Design review of an antibody Fv against an HNH domain-containing protein

The target was an HNH domain-containing protein from Pseudomonadota: MIRLHRPACPNPIALRANYKNSENKAALEGASNGKCMYCESHVSHVYFGDVEHIKPKAENRFPHLEFEWSNLGFCCARCNNAKKDQFDENCPLIDPYSEDPSEHLIAFGTIMRHKAGSERGAITIITTDLNRAELIERRAMRLADLQHALDACYRTSNVALQNILLHALEAESDSSKEFSLFSAALMAANK

The starting heavy (HC) and light (LC) variable domains, each numbered sequentially: VH: DVKLVESGGGLVKLGGSLKLSCAASGFTFSDYIMSWVRQTPEKRLELVATIDFDGSGTYHPDTMKGRFTISRDNAKNTLYLQMSSLKSEDTALYYCARLGEEDQAYLDYWGQGTTLTVSS VL: DVVMTQTPLSLPVSLGDPASISCRSSQSVRSTGGVNFLHWYLQKPGQSPKLLIYKASNRASGVPDKFSGSGSGTDFTLKISRVEAEDQGVYFCSQTYHKPPTFGGGTKLEIK

The predicted pose of the binder on its target:
Amino acid sequence: MIRLHRPACPNPIALRANYKNSENKAALEGASNGKCMYCESHVSHVYFGDVEHIKPKAENRFPHLEFEWSNLGFCCARCNNAKKDQFDENCPLIDPYSEDPSEHLIAFGTIMRHKAGSERGAITIITTDLNRAELIERRAMRLADLQHALDACYRTSNVALQNILLHALEAESDSSKEFSLFSAALMAANK
Amino acid sequence: DVKLVESGGGLVKLGGSLKLSCAASGFTFSDYIMSWVRQTPEKRLELVATIDFDGSGTYHPDTMKGRFTISRDNAKNTLYLQMSSLKSEDTALYYCARLGEEDQAYLDYWGQGTTLTVSS
Amino acid sequence: DVVMTQTPLSLPVSLGDPASISCRSSQSVRSTGGVNFLHWYLQKPGQSPKLLIYKASNRASGVPDKFSGSGSGTDFTLKISRVEAEDQGVYFCSQTYHKPPTFGGGTKLEIK
Repeated sequence: MIRLHRPACPNPIALRANYKNSENKAALEGASNGKCMYCESHVSHVYFGDVEHIKPKAENRFPHLEFEWSNLGFCCARCNNAKKDQFDENCPLIDPYSEDPSEHLIAFGTIMRHKAGSERGAITIITTDLNRAELIERRAMRLADLQHALDACYRTSNVALQNILLHALEAESDSSKEFSLFSAALMAANK
Repeated sequence: DVKLVESGGGLVKLGGSLKLSCAASGFTFSDYIMSWVRQTPEKRLELVATIDFDGSGTYHPDTMKGRFTISRDNAKNTLYLQMSSLKSEDTALYYCARLGEEDQAYLDYWGQGTTLTVSS
Repeated sequence: DVVMTQTPLSLPVSLGDPASISCRSSQSVRSTGGVNFLHWYLQKPGQSPKLLIYKASNRASGVPDKFSGSGSGTDFTLKISRVEAEDQGVYFCSQTYHKPPTFGGGTKLEIK
């Protein structure tokens, strides 16, 4: 989960008719580079769970926010299914489109942890199930591949070539890549 | 071991109805989006239907809508396909398939299939 | 619907030779995040389809490294470095970026 930026709504008229309008959805998708706002998995939106209500739209929750642009995000089916209609206004989930998740969350190896004193961080991890086994395994595979590439770079005997290869490898921790919170933490630890 | 076993295929007259079943084992069934995919006599593959984790959301391509209904019973680890108003073009081998984990897009495990034949 | 066109339709190959199969989509299947939602399946004789490659270039679990996928946008290639008898069957590409998800018509790989 990394900082995003909420774009301006491309088609506010279409939003009021359909919160899943394709042009507006594409803007939310573009802001996260096609990643889930919570887990950073690349999302295929061909079936289900591509536009998330941060505050749930259910009749007994926040139905008046169903078409509110500031309440919408791009989400994978697994995080959406784990979250369902859970939301506590006294301890709101972290909204990466409006705030910096790094104030609440940290990568610890393959595990996401909340920072000390962040109840919102802890609730966000639990509610969206951000340490589910499949995510931990995928993060581990990503980090293992990155570590192998790092080790190969450091075995390069030519210092100028090594620096070029290391610089090119920084692109693999870019915010457009899956699980960039974790890969960025690995790259920072090796500097 | 992931295992998907389809059943309920057979010979049906034009306009008839049939319900297919798929028994799932070797994984937590309720954690996965499930699909039906058919293979025509010409060997072409076509998506028939997809259902979300709890069965509250379903997707049917336009050619299947209104005639086919996907459902699931998570307590029984079973996927279903109710078919009605059957046409000759519905003659196919019907596969139960599981969507992959995070992106929910590709079909990582397929059953052996069950055959539907629609007689004219 | 997005049409997936595979070439060739039939691919006779000598044992031990390389093979290459092409898949072209009528629309780009590359997301804004740079992911290609293009997958490859192998259906061996008398068997159901099995996942081979997902997201253009990732080998599924248990798939040998002689299989590799490449390409982006609309043009994709599956390569087999050395064909063995157990590689015979029909290879299908599939896209899952546009509704409805669609499959290619298949490429039948045969020895000789």

Every structure here, and every gain, loss or lack of change, is a computed estimate rather than a measurement.

The first step changed HC Glu102 to Leu in CDR-H3, where the glutamate had packed on target Arg138 and formed a salt bridge with it. The mutation was expected to help, and the variant became the incumbent. Leu102 packed on target Glu137 and Arg138 and made a backbone hydrogen bond to the latter, while HC Asp103 took over the salt bridge. The loop probably gained by covering more of this helix while still pairing with the arginine.

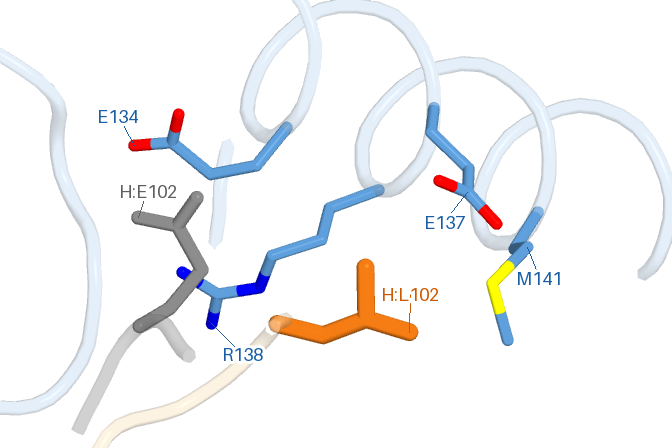
HC Glu102 to Leu near target Glu134, Glu137, Arg138 and Met141, with the old side chain gray, the new one orange and target residues blue. These views use one predicted model apiece and draw its polar contacts as dashes; the text counts only contacts that most of the models share.

Step two combined HC Thr50 to Asn with HC Phe53 to Met in CDR-H2. The threonine had rested against target Tyr47 and Phe48, and the phenylalanine against Ala77, Arg78 and Asn81. The pair was expected to hurt badly and was dropped. No reliable binding arrangement emerged. Losing the threonine's methyl group or the flat aromatic ring could each have weakened the packing.

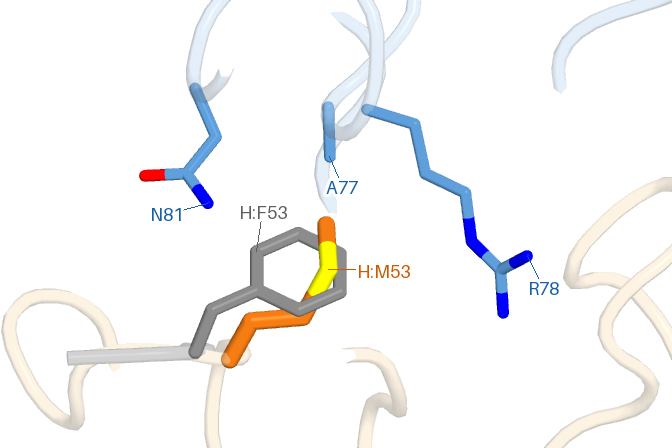
HC Phe53 to Met beside target Ala77, Arg78 and Asn81.

Next came HC Leu99 to Trp with LC Tyr97 to Lys. The leucine, in CDR-H3, had packed on target Tyr47; the tyrosine, in CDR-L3, had lain against His45 and hydrogen-bonded to Glu29. Together they were expected to hurt, so the incumbent stayed. Trp99 lay against target His45, Lys97 only grazed Val46, and HC Leu102 and Asp103 lost their polar bonds to Arg138. The bulky indole may have displaced CDR-H3, though the lysine could share the blame.

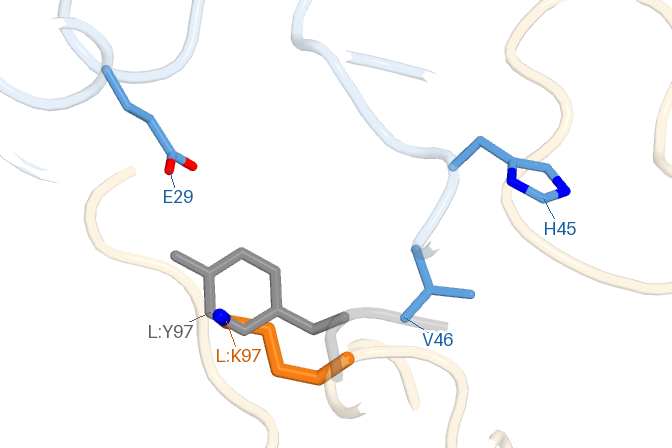
LC Tyr97 to Lys with target Glu29, His45 and Val46.

Step four changed HC Thr58 to Val, at a CDR-H2 position that only brushed target Phe48. This was expected to make little difference and was not kept. Valine brushed the same ring, suggesting that the hydroxyl it lacked had contributed little.

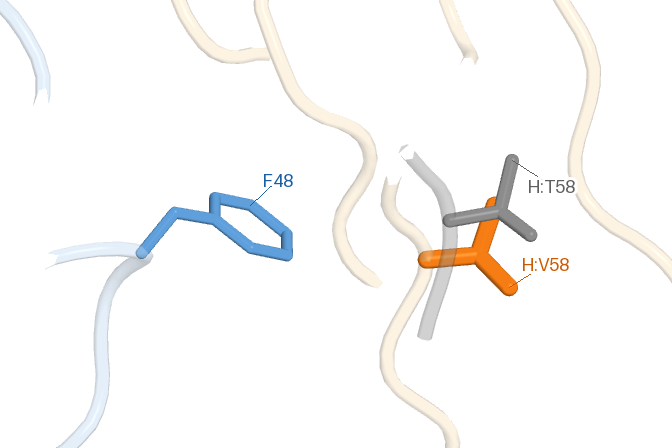
HC Thr58 to Val near target Phe48.

In step five, HC Leu99 to Lys replaced the side chain lying against target Tyr47. It was expected to hurt severely and was discarded. The complex could no longer be modelled with confidence. A charge was probably costly to bury here, and neither replacement had offered leucine's compact, nonpolar shape.

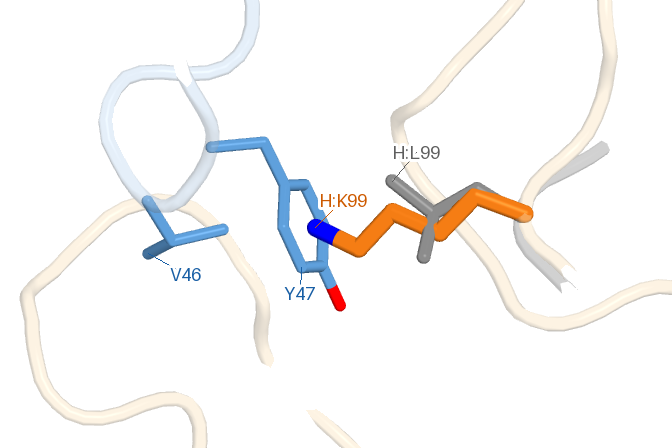
HC Leu99 to Lys, overlaid on the incumbent's pose with target Val46 and Tyr47.

Step six paired LC Tyr97 to Ser with LC Pro101 to Arg. The tyrosine had engaged target Glu29 and His45, while the proline, also in CDR-L3, sat against Val46 and Tyr47. The combination was expected to hurt greatly, leaving the incumbent in place. Again the binder found no dependable placement. A long, charged arginine seemed ill suited to the proline's hydrophobic contact, but its effect was not separated from the serine's.

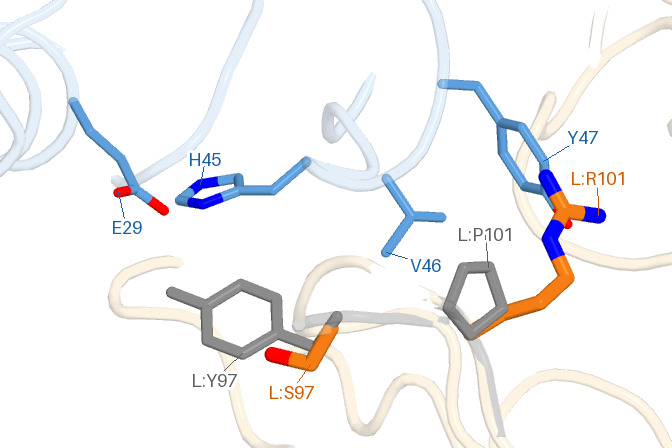
LC Tyr97 to Ser and LC Pro101 to Arg, overlaid on the incumbent's pose with target Glu29, His45, Val46 and Tyr47.

Step seven made HC Asp52 to Asn and LC Tyr97 to Asn. The aspartate, in CDR-H2, had packed on target Phe48, and the tyrosine still contacted Glu29 and His45. These mutations were expected to help, and both joined Leu102 in the new incumbent. Asn52 kept the Phe48 contact, while Asn97 only skimmed His45 and Val46. In CDR-L1, LC Thr32 settled against target Glu29 and LC Gly33 gave up its backbone hydrogen bond to Asn33. Removing a charge beside an aromatic ring or letting CDR-L1 resettle might have explained the gain; this step could not distinguish them.

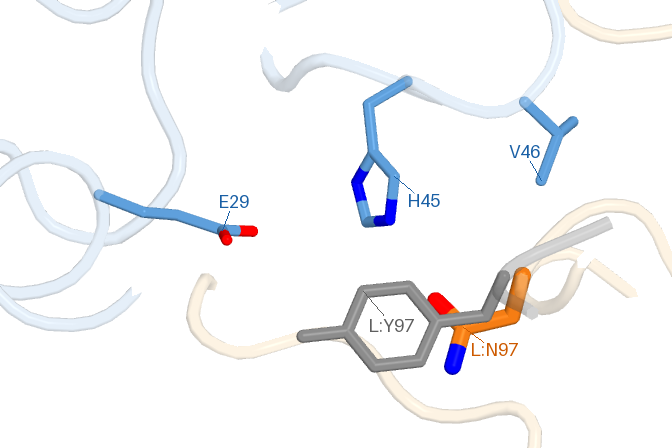
LC Tyr97 to Asn with target Glu29, His45 and Val46.

The eighth step was HC Asp108 to Ala, at a CDR-H3 residue with no stable target contact. It was expected to hurt and was set aside. Alanine made no stable contact either, yet the binder shifted. HC Ile33 left target Tyr47, HC Phe53 left Ala77, and HC Glu101 lost its backbone hydrogen bond to Arg78, despite new contacts elsewhere with Tyr47. The aspartate may have supported the loop from its base.

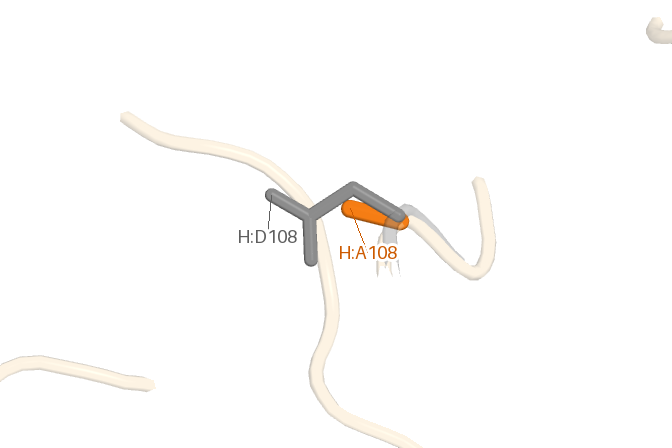
HC Asp108 to Ala, with no target residue near enough to be drawn.

Step nine joined LC Thr32 to Ser with LC Asn97 to Tyr. The threonine had packed on target Glu29, and the asparagine had lightly touched His45 and Val46. The variant was expected to hurt binding, and neither mutation was retained. Ser32 hydrogen-bonded to the backbone of target Gly34, Tyr97 regained its contacts with Glu29 and His45, and the LC Gly33 bond to Asn33 returned. The added hydrogen bonds apparently did not make up for what was lost.

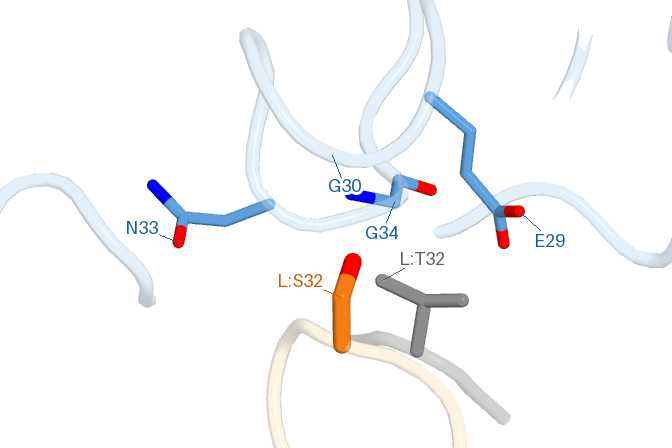
LC Thr32 to Ser among target Glu29, Gly30, Asn33 and Gly34.

Step ten made LC Asn97 to Tyr alone, replacing the light touch on target His45 and Val46. This reversion was expected to hurt, so asparagine remained. Tyr97 again packed on His45 and bonded to Glu29, but LC Thr32 came away from that glutamate. The comparison isolated a benefit of Asn97, perhaps because it left room for CDR-L1. The separate contribution of HC Asn52 remained unknown.

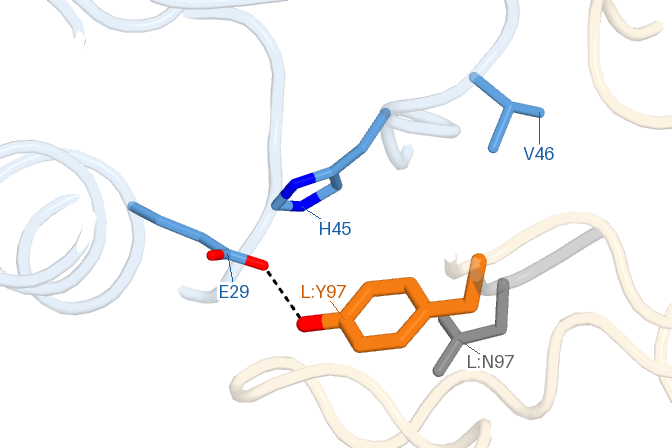
LC Asn97 to Tyr with target Glu29, His45 and Val46.

Step eleven changed HC Ile51 to Phe, where the CDR-H2 isoleucine had made only glancing contact with target Phe48. The mutation was expected to hurt substantially and was rejected. Phe51 found no lasting target contact, and the binder moved, separating HC Ile33 from Tyr47 and breaking the HC Glu101 bond to Arg78. This position usually points into the antibody domain, so a larger ring may have distorted the loop.

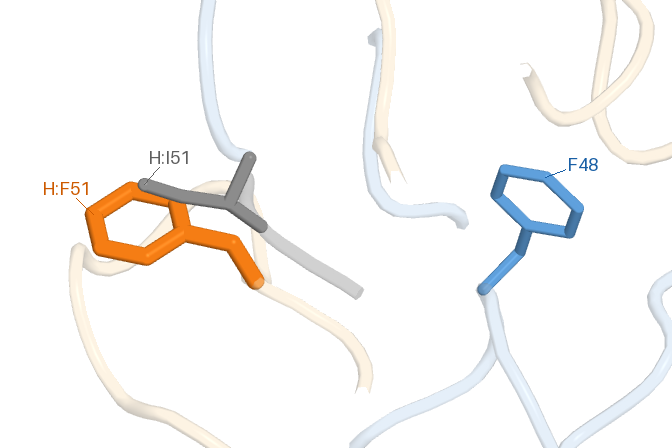
HC Ile51 to Phe near target Phe48.

Step twelve made HC Leu102 to Met, replacing the side chain that covered target Glu137 and Arg138. Despite the similar chemistry, this was expected to hurt badly, and leucine stayed. Met102 packed on target Arg78 and Glu134 instead. HC Glu101 lost its bond to Arg78, and both HC Ile33 and LC Thr96 left Tyr47. Leucine's branched shape, beyond its hydrophobicity, probably helped seat the loop.

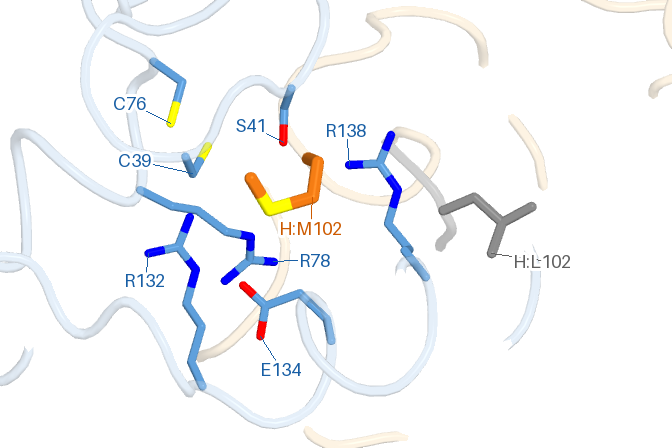
HC Leu102 to Met near target Arg78, Glu134 and Arg138.

In step thirteen, LC Pro101 to Gly removed the ring resting on target Val46 and Tyr47. The loss was expected to hurt, and the incumbent held. Glycine scarcely reached Val46, and HC Ile33 and LC Thr96 both lost Tyr47. Proline likely supplied nonpolar surface and loop rigidity that neither glycine nor the earlier arginine could match.

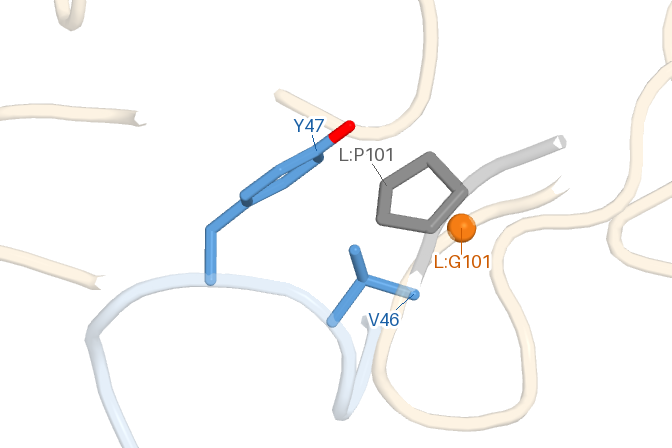
LC Pro101 to Gly beside target Val46 and Tyr47.

Step fourteen was HC Asn52 to Pro, at a residue packed against target Phe48. It was expected to hurt heavily and was not adopted. Proline kept that contact, and HC Tyr59 also reached the ring, but HC Ile33 lost Tyr47 and HC Glu101 traded its Arg78 bond for packing on the like-charged Glu134. Proline's constrained backbone may have reshaped CDR-H2 in a way that aspartate and asparagine did not.

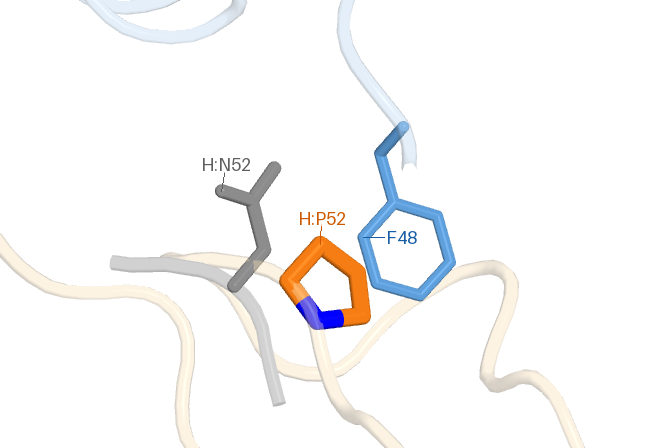
HC Asn52 to Pro beside target Phe48.

Step fifteen combined HC Gly57 to Asn with LC Asn97 to Tyr. The CDR-H2 glycine had just grazed target Phe48, as the asparagine had His45 and Val46. The pair was expected to hurt and was not carried forward. Asn57 packed on Phe48 and Tyr97 on His45, while LC Thr32 left Glu29 and HC Glu101 lost its Arg78 bond. Since Tyr97 alone had been unfavorable, the effect of Asn57 remained uncertain.

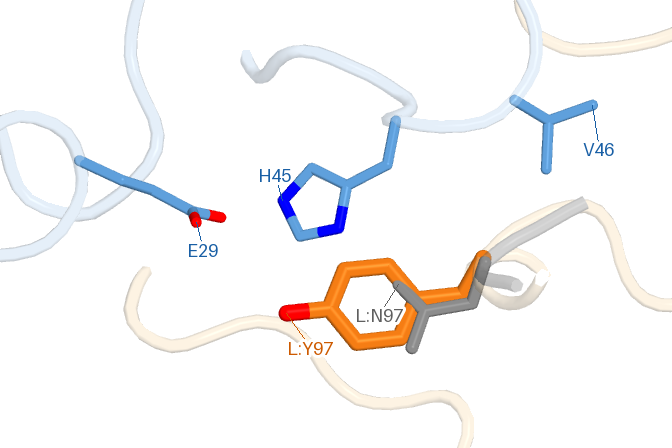
LC Asn97 to Tyr, in the step fifteen variant, with target Glu29, His45 and Val46.

The best design was the incumbent from step seven, carrying HC Glu102 to Leu, HC Asp52 to Asn and LC Tyr97 to Asn. It had a confidently modelled interface and was expected to bind far better than the start: VH: DVKLVESGGGLVKLGGSLKLSCAASGFTFSDYIMSWVRQTPEKRLELVATINFDGSGTYHPDTMKGRFTISRDNAKNTLYLQMSSLKSEDTALYYCARLGELDQAYLDYWGQGTTLTVSS VL: DVVMTQTPLSLPVSLGDPASISCRSSQSVRSTGGVNFLHWYLQKPGQSPKLLIYKASNRASGVPDKFSGSGSGTDFTLKISRVEAEDQGVYFCSQTNHKPPTFGGGTKLEIK

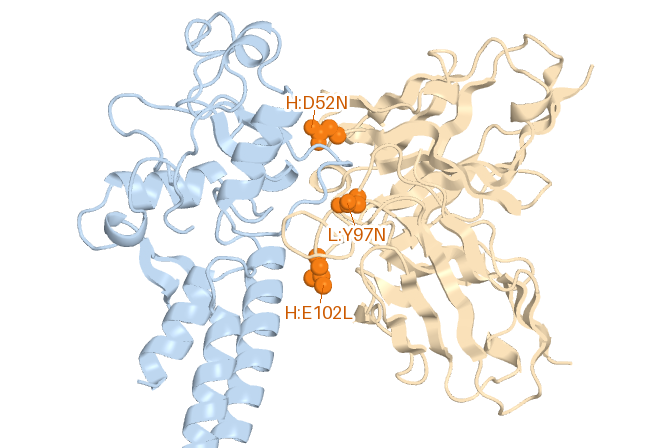
The whole final complex, with the target pale blue, the binder pale orange and side chains that differ from the start as orange spheres.

The predictions favored close packing around the target loop from His42 to Phe48, especially Tyr47 and Phe48. That meant compact side chains at HC Ile33, Thr50 and Leu99 and LC Pro101, supported by HC Asn52, LC Phe37 and the backbone hydrogen bond from LC Thr96 to target Ser44. On the helices, the preferred design placed aromatic HC Phe53 against target Ala77, Arg78 and Asn81, kept the HC Glu101 bond to Arg78, and laid branched HC Leu102 across Glu137 and Arg138. At LC 97, the smaller, neutral asparagine was favored over tyrosine, with LC Thr32 resting on target Glu29.

The predictions argued against lysine at HC 99, methionine at HC 102, proline at HC 52 and glycine at LC 101. They also favored leaving HC Ile51 and Asp108 alone, although these hardly met the target. Extra contacts were no guarantee of a gain, and the recurring warning signs were HC Ile33 leaving target Tyr47 and HC Glu101 losing its bond to target Arg78.